# Nanobody mutations against a stress-response A/B barrel protein

A helical aspartate, flanked by aliphatic side chains and a lysine, marks the binding site on the target, a stress-response A/B barrel domain-containing protein from Planctomycetia. The binder is a 124-residue nanobody. All structures and outcomes here are model predictions, not experimental results.

Target sequence: MRTLLAILAISGMLSMTASLRAEEPIIGHMVYFKLKDQSPAAKQKLVEACKKYLTDHEGTVFFAAGVLGESFDRPVNDREWDVALHLVFKNKAAHDKYAVAERHLKFIDENKANWEKVRVFDSEIAPTK

Starting nanobody: QVQLVESGGGLVQAGGSLTLSCVASGRTSSIYGMGWFRQAPGKEREFVAAIDFLTDRTNYADSVKGRFTISRDDAKNTVYLQMNSLKPEETAVYYCAADRVLLNWRDESTYKYWGQGTQVTVSS

Modelled complex:
């Protein structure tokens, strides 16, 4: 499909250059959980659940999970959360496949009872070169 | 595996109010969002409102924003659509829809489960 579209475009608009079968953007998926039970044990349990269920999904470029860094207390710091999940996917299709994956849904089912608030920030990551 | 049943439709005068309900049954713990769509005679089905269960964020069609409110009662597996200041052109069959993940909450093709619809008629 994209190759055919590129060829069609070339007959009318050159080239978008042949290399313009441009890669879909890399997706940053940054999630911040505010917990009802904010004990260190509950925070650790959610971090471990992130590692158990949310690693190794196809198309994942980066995974990290952790707790609020308590030593960071600058006025610009948003501190209204307990656990952070940082995922990067190679494209939107990989993100969407992760979102509906059974392991991801099981993570939600097992842990959502302790979530007071969930904020999700998805970005199209600009290439560095 | 999930059934959705709408209720609360009926006849209402222009400027009036109506509350629609959608009750989910079956494997409802895997539903993370629900929405409302409507289809007027001779028109395509269109998005009305949706709510995400993980964040409680809501989204509304521009034509209903400020007049309609979507809400949920998790204890009853029920989603509500409060419709105020109804207009005759809002006469339609209203459908409840749900999915395990709302990848695009305005796009009907992303919703897996659908109710049978409830008729709302707004008399001028």
């Amino acid at each position: 499909m994209r190759t055919l579209l590129a060829i069609l475009a070339i007959s009318g608009m050159l080239s978008m250059t042949a290399s313009l079968r441009a890669e879909e953007p890399i997706i940053g998926h940054m999630v911040y959980f505010k917990l009802k039970d904010q004990s260190p044990a509950a925070k650790q349990k959610l971090v471990e659940a992130c590692k158990k269920y949310l690693t190794d999904h196809e198309g994942t470029v980066f995974f990290a999970a952790g707790v609020l860094g308590e030593s960071f207390d600058r006025p610009v710091n948003d501190r209204e959360w307990d656990v952070a999940l940082h995922l990067v996917f190679k494209n939107k299709a990989a993100h969407d496949k992760y979102a509906v994956a059974e392991r991801h849904l099981k993570f939600i089912d097992e842990n959502k009872a302790n979530w007071e608030k969930v904020r999700v920030f998805d970005s199209e990551i600009a290439p560095t070169k | 595996q999930v059934q959705l049943v709408e209720s609360g439709g009926g006849l209402v005068q222009a400027g009036g109010s109506l509350t629609l309900s959608c009750v989910a049954s079956g494997r409802t713990s895997s539903i993370y969002g629900m929405g409302w769509f409507r289809q007027a005679p001779g028109k395509e089905r269109e998005f009305v409102a949706a709510i995400d269960f993980l964040t409680d964020r809501t989204n509304y069609a521009d034509s209903v924003k400020g007049r309609f409110t979507i809400s949920r009662d998790d204890a009853k597996n029920t989603v509500y659509l409060q419709m105020n200041s109804l207009k005759p052109e809002e006469t339609a069959v209203y459908y409840c829809a749900a999915d395990r993940v709302l990848l695009n909450w305005r796009d009907e093709s992303t919703y897996k489960y659908w109710g049978q619809g409830t008729q709302v008629t707004v008399s001028s």

Numbering runs sequentially along each chain and follows no antibody scheme. At the start, the binder's CDR1 meets target L105, I108, D109 and K112. CDR2 lies against target I108, W115 and V118, and CDR3 reaches target D96, A99, V100, E102 and L105. Every mutation is in the binder, and each mutant is compared with the working design, the best one so far.

## The three loops on the helical face

The S29F/R100K mutant is predicted to bind on par with the working design. In CDR1, S29 makes a backbone hydrogen bond to target K112, whereas F29 only grazes target D109. In CDR3, K100 keeps the arginine's salt bridge to target E102 and its contact with L105, so lysine appears an adequate substitute in this pose. Neither mutation is kept.

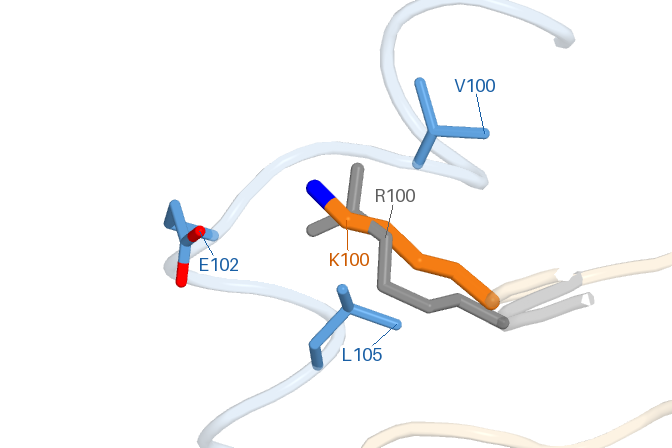
R100K near target V100, E102 and L105, with the old side chain in gray, the new one in orange and target residues in blue. These views use one predicted model apiece and draw its polar contacts as dashes; only those that persist from model to model count as bonds in the text.

In silico, L54F/R100F should lower affinity. The mutant cannot be placed reliably on the target. It removes the charge that pairs with target E102 and puts a ring where CDR2's leucine meets target I108 and W115. Either change could be responsible.

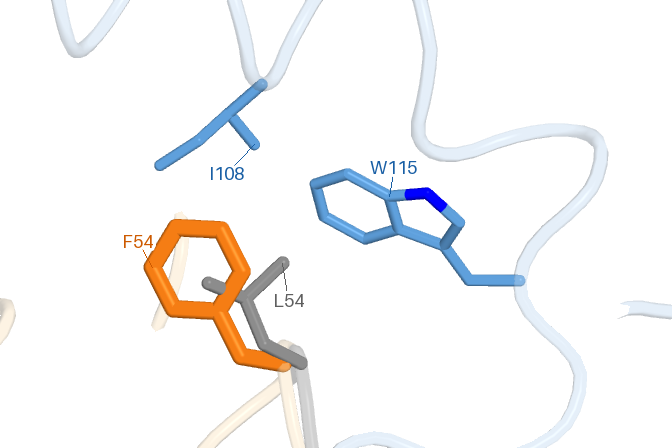
L54F near target I108 and W115, with the mutant laid onto the earlier design's pose.

Computationally, the binder carrying L103Y binds far less favorably than the working design. L103 of CDR3 rests against target D96, but the tyrosine mutant has no dependable pose. A broad, rigid ring may fit poorly against this part of the helix.

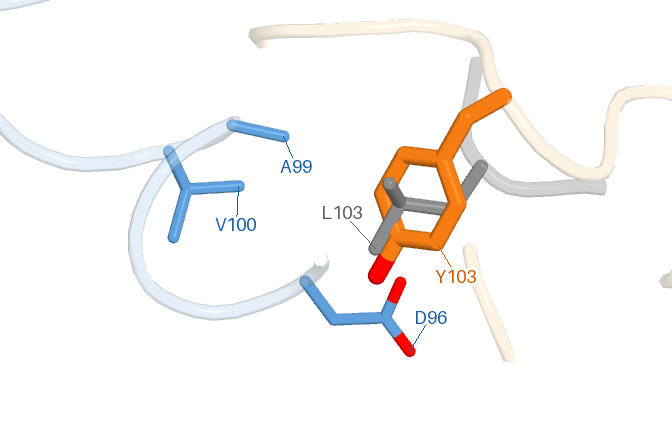
L103Y beside target D96, A99 and V100.

S29H/T55Y is expected to bind about as well as the working design. H29 gives up the backbone bond to target K112 and only brushes D109. In CDR2, Y55 touches target V118 just as threonine does, so the larger side chain finds no new partner. The working design is unchanged.

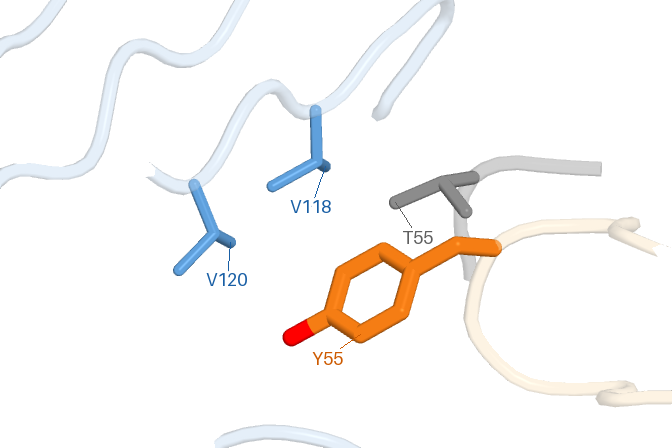
T55Y beside target V118 and V120.

In silico, Y32R/L54I should lower affinity sharply. Y32 of CDR1 lies against target L105 and I108 and hydrogen-bonds to D109 and the L105 backbone. Arginine removes its aromatic surface, while isoleucine changes the shape presented to target I108 and W115. No trustworthy pose emerges, and the two effects cannot be separated.

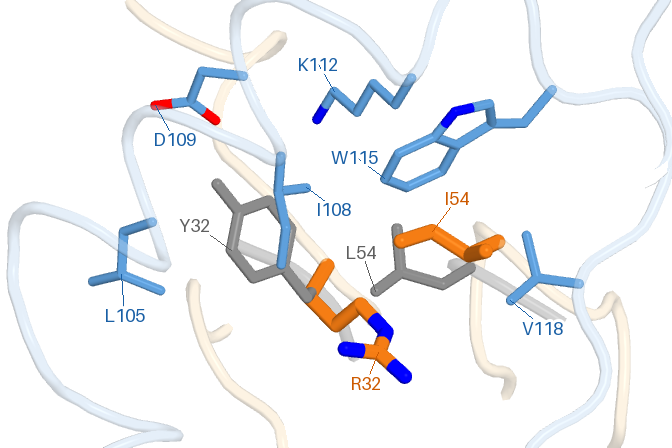
L54I and Y32R among target L105, I108, D109, K112, W115 and V118.

Computationally, S29Y/L103M binds more favorably than the working design. Y29 trades the backbone bond to target K112 for packing against D109. M103 keeps the contact with target D96 and extends to A99 and V100, although binder V101 loses touch with A99. A flexible, unbranched chain plausibly suits this small nonpolar patch, but the gain belongs to the pair. Both mutations enter the working design.

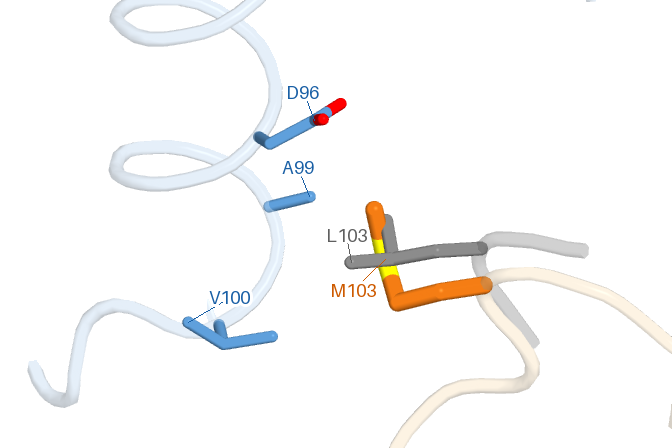
L103M against target D96, A99 and V100.

## CDR1 and CDR3 around the target's acidic residues

The Y32F/R100Y mutant is predicted to show much weaker binding. In the working design, Y32 touches target I108 and K112 and hydrogen-bonds to D109, while R100 pairs with target E102. The mutant lacks both the Y32 hydroxyl and the R100 charge, and its placement is uncertain.

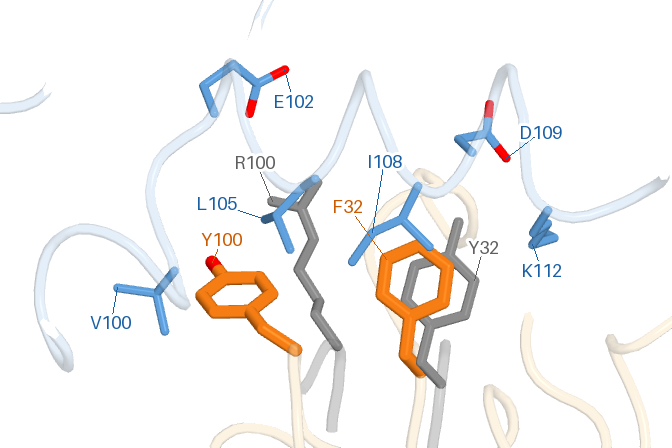
Y32F and R100Y near target V100, E102, L105, I108, D109 and K112.

In silico, R100P should reduce affinity greatly. No reliable pose replaces the one in which arginine reaches target E102 and L105. Proline cannot form the salt bridge and also constrains the CDR3 backbone, either of which may matter.

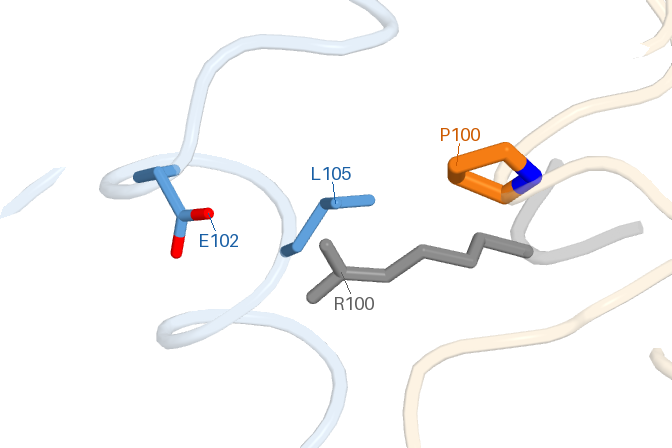
R100P near target E102 and L105.

Computationally, the binder carrying S30K binds more favorably than the working design. S30 of CDR1 hydrogen-bonds to target D109. K30 lies along that residue and bonds to its backbone, while binder Y29 loses its own contact there. The lysine's reach and positive charge probably suit this acidic spot, although no salt bridge is modelled for it. S30K is carried forward.

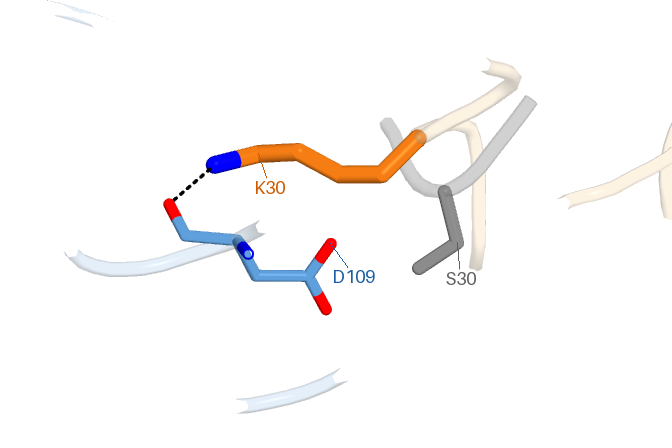
S30K beside target D109.

R100I is predicted to bind far more weakly than the updated working design. R100 now forms its salt bridge with target D109 and still touches L105. Isoleucine offers only nonpolar surface, and the mutant finds no convincing pose, which suggests that this position needs a long, charged side chain.

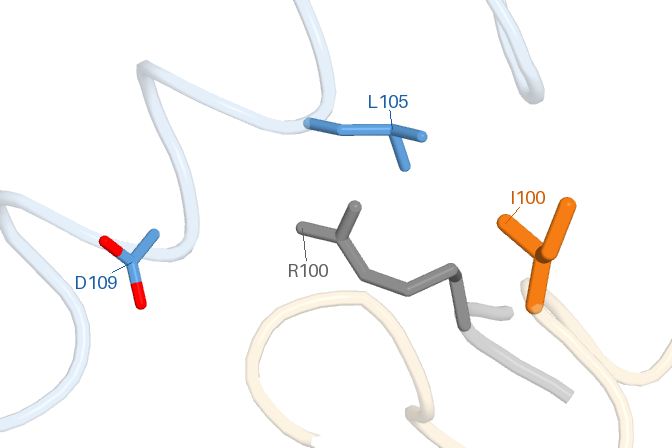
R100I near target L105 and D109.

In silico, K30R/M103L should lower affinity substantially. R30 forms salt bridges with target E102 and D109 and touches L105, but lacks the lysine's bond to the D109 backbone. L103 keeps target D96 and V100 but loses A99. Elsewhere, binder Y32 stops packing against D109 and L54 leaves target K112. The new salt bridges apparently do not offset these losses, and neither mutation can be blamed alone.

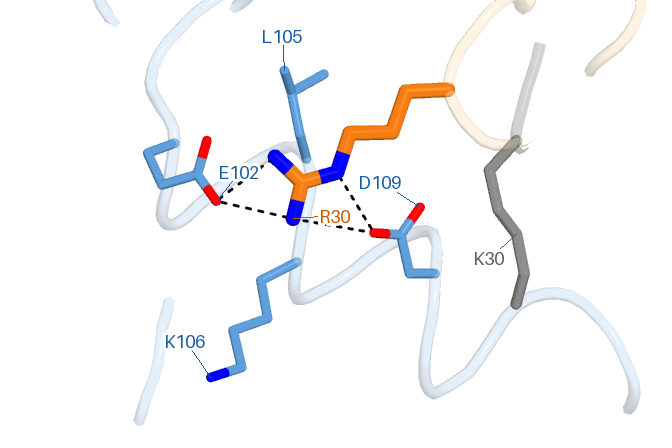
K30R among target E102, L105, K106 and D109.

## Contacts along the L105 to K112 stretch of the target

Computationally, Y32F alone binds far less favorably than the working design. The ring still meets target I108, D109 and K112 and adds L105, but the hydrogen bond to D109 is gone. The pose shifts, separating binder K30 from D109 and L54 from K112. Since only a hydroxyl is removed, that group probably holds the loops in register on the helix.

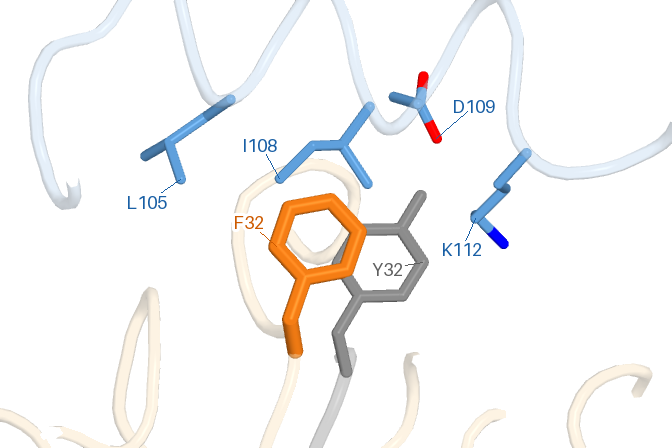
Y32F against target L105, I108, D109 and K112.

The L54P/R100K mutant is expected to bind much more weakly. P54 retains target I108 but loses K112. K100 pairs with target E102 instead of D109 and bonds to the backbone of target V100, while binder K30 also leaves D109. The earlier tolerance of K100 points toward the proline, but that result comes from a different background and does not settle the cause.

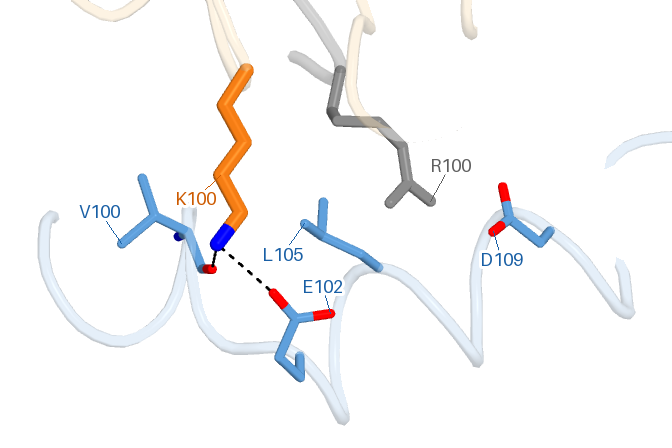
R100K near target V100, E102, L105 and D109.

In silico, K30S/Y32F should cause a large drop in affinity. S30 only skims target L105, and F32 touches L105, I108 and K112 but not D109. The pose shifts, and binder R100 loses its salt bridge to D109 as well. The result is consistent with that of Y32F alone.

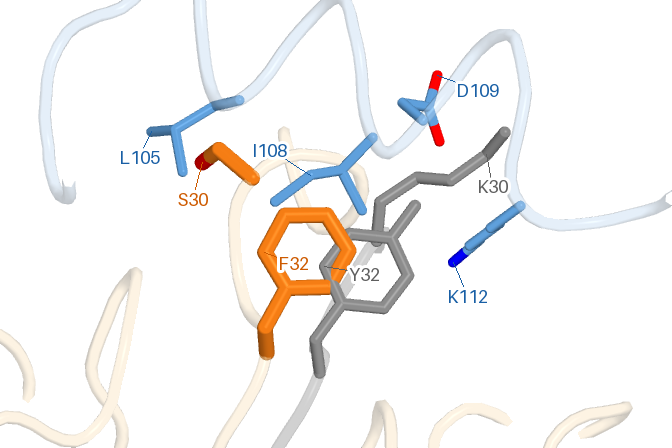
Y32F and K30S near target L105, I108, D109 and K112.

Computationally, the binder carrying L54F binds far less favorably. Leucine sits against target I108 and K112, whereas the phenylalanine mutant cannot be positioned with confidence. With no accompanying mutation, the result suggests that the ring is too large or the wrong shape for this spot.

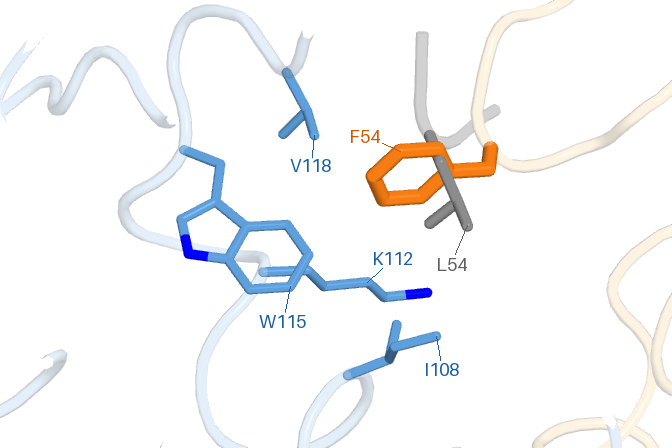
L54F near target I108, K112, W115 and V118.

K30S/V101G is predicted to show weaker binding than the working design. S30 hydrogen-bonds to target D109 without the lysine's packing, and G101 in CDR3 gives up the valine's contact with target L105. Binder Y29 regains contacts with D109 and K112, which may cushion the loss. Each mutation removes packing surface, so both may contribute.

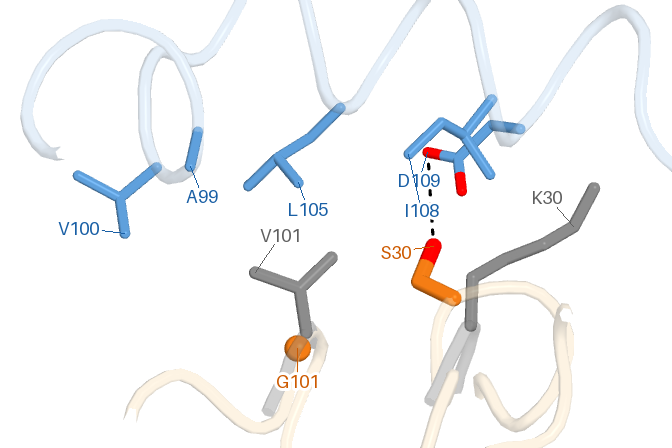
V101G and K30S near target A99, V100, L105, I108 and D109.

In silico, K30V should lower affinity markedly. Valine has no side-chain hydrogen-bond donor, and it touches target L105 instead of D109. The pose shifts, bringing binder R27 and Y29 to target E102 while Y32 loses its bond to D109. Position 30 thus seems to help keep CDR1 seated on the aspartate.

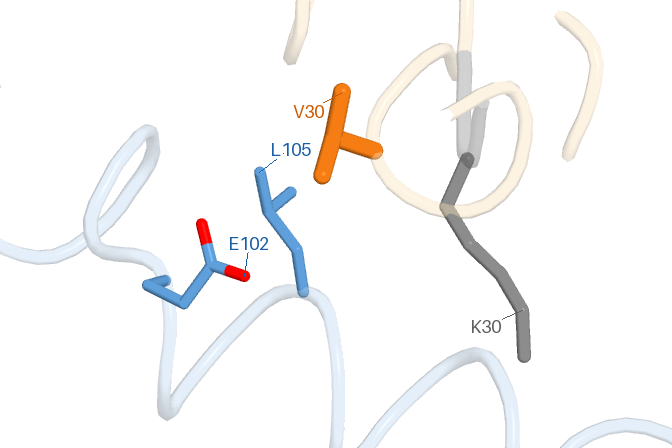
K30V near target E102 and L105, with the old binder laid onto the new pose.

Computationally, Y32D/F53W binds far less favorably than the working design. D32 gains a salt bridge to target K112 but forfeits the tyrosine's contacts with I108 and D109, and binder K30 also leaves D109. In CDR2, F53 only brushes K112 and W53 makes no lasting contact. Replacing the ring with an acid near D109 is the likelier cause, though it is not tested alone.

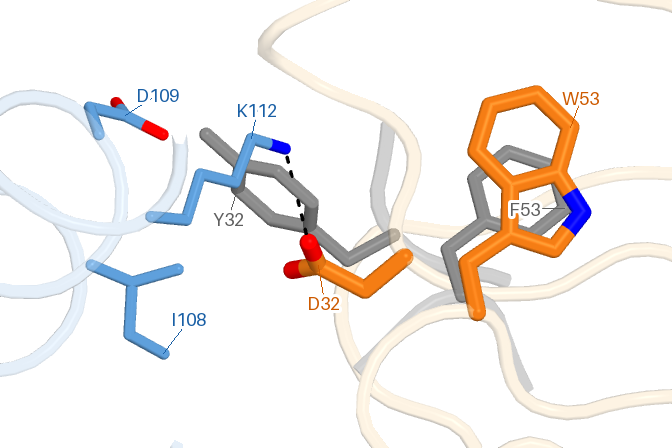
Y32D and F53W near target I108, D109 and K112.

## The complete interface

The best design overall carries S29Y, S30K and L103M. It is predicted to bind far better than the starting nanobody, and its modelled interface is of moderate confidence.

Final nanobody: QVQLVESGGGLVQAGGSLTLSCVASGRTYKIYGMGWFRQAPGKEREFVAAIDFLTDRTNYADSVKGRFTISRDDAKNTVYLQMNSLKPEETAVYYCAADRVLMNWRDESTYKYWGQGTQVTVSS

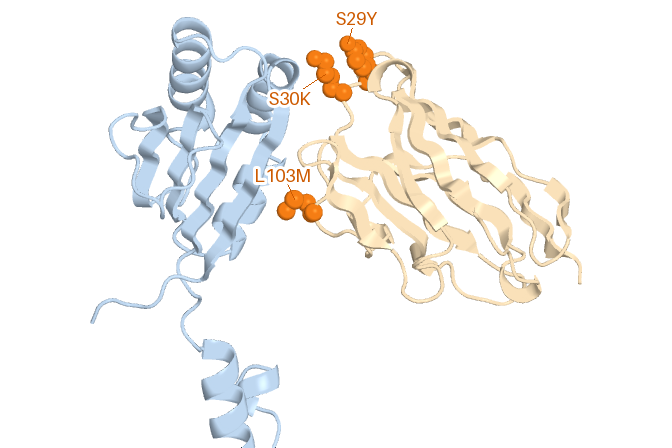
The final complex, with the target in pale blue, the binder in pale orange and side chains that differ from the start as orange spheres.

The predictions favor a binder organized around target D109. Tyrosine at binder position 32 supplies a ring for target I108 and K112 and a hydroxyl for D109. Lysine at 30 bonds to the D109 backbone, and a long cation at 100, arginine in the best design, pairs with its carboxylate while touching target L105.

Around this polar center, the models favor aliphatic side chains: leucine at 54 against target I108 and K112, valine at 101 against L105, and methionine at 103 across D96, A99 and V100. Binder positions 29 and 55 appear more permissive, and Y29 has no steady contact in the final model. Framework R72 remains near the like-charged target K112, and no mutant tests replacing it.

The predictions argue against removing the Y32 hydroxyl, placing uncharged residues at 100 or valine at 30, and putting aromatic rings at 54 or 103. They also give no support to gaining a salt bridge at the expense of the existing contacts with target D109.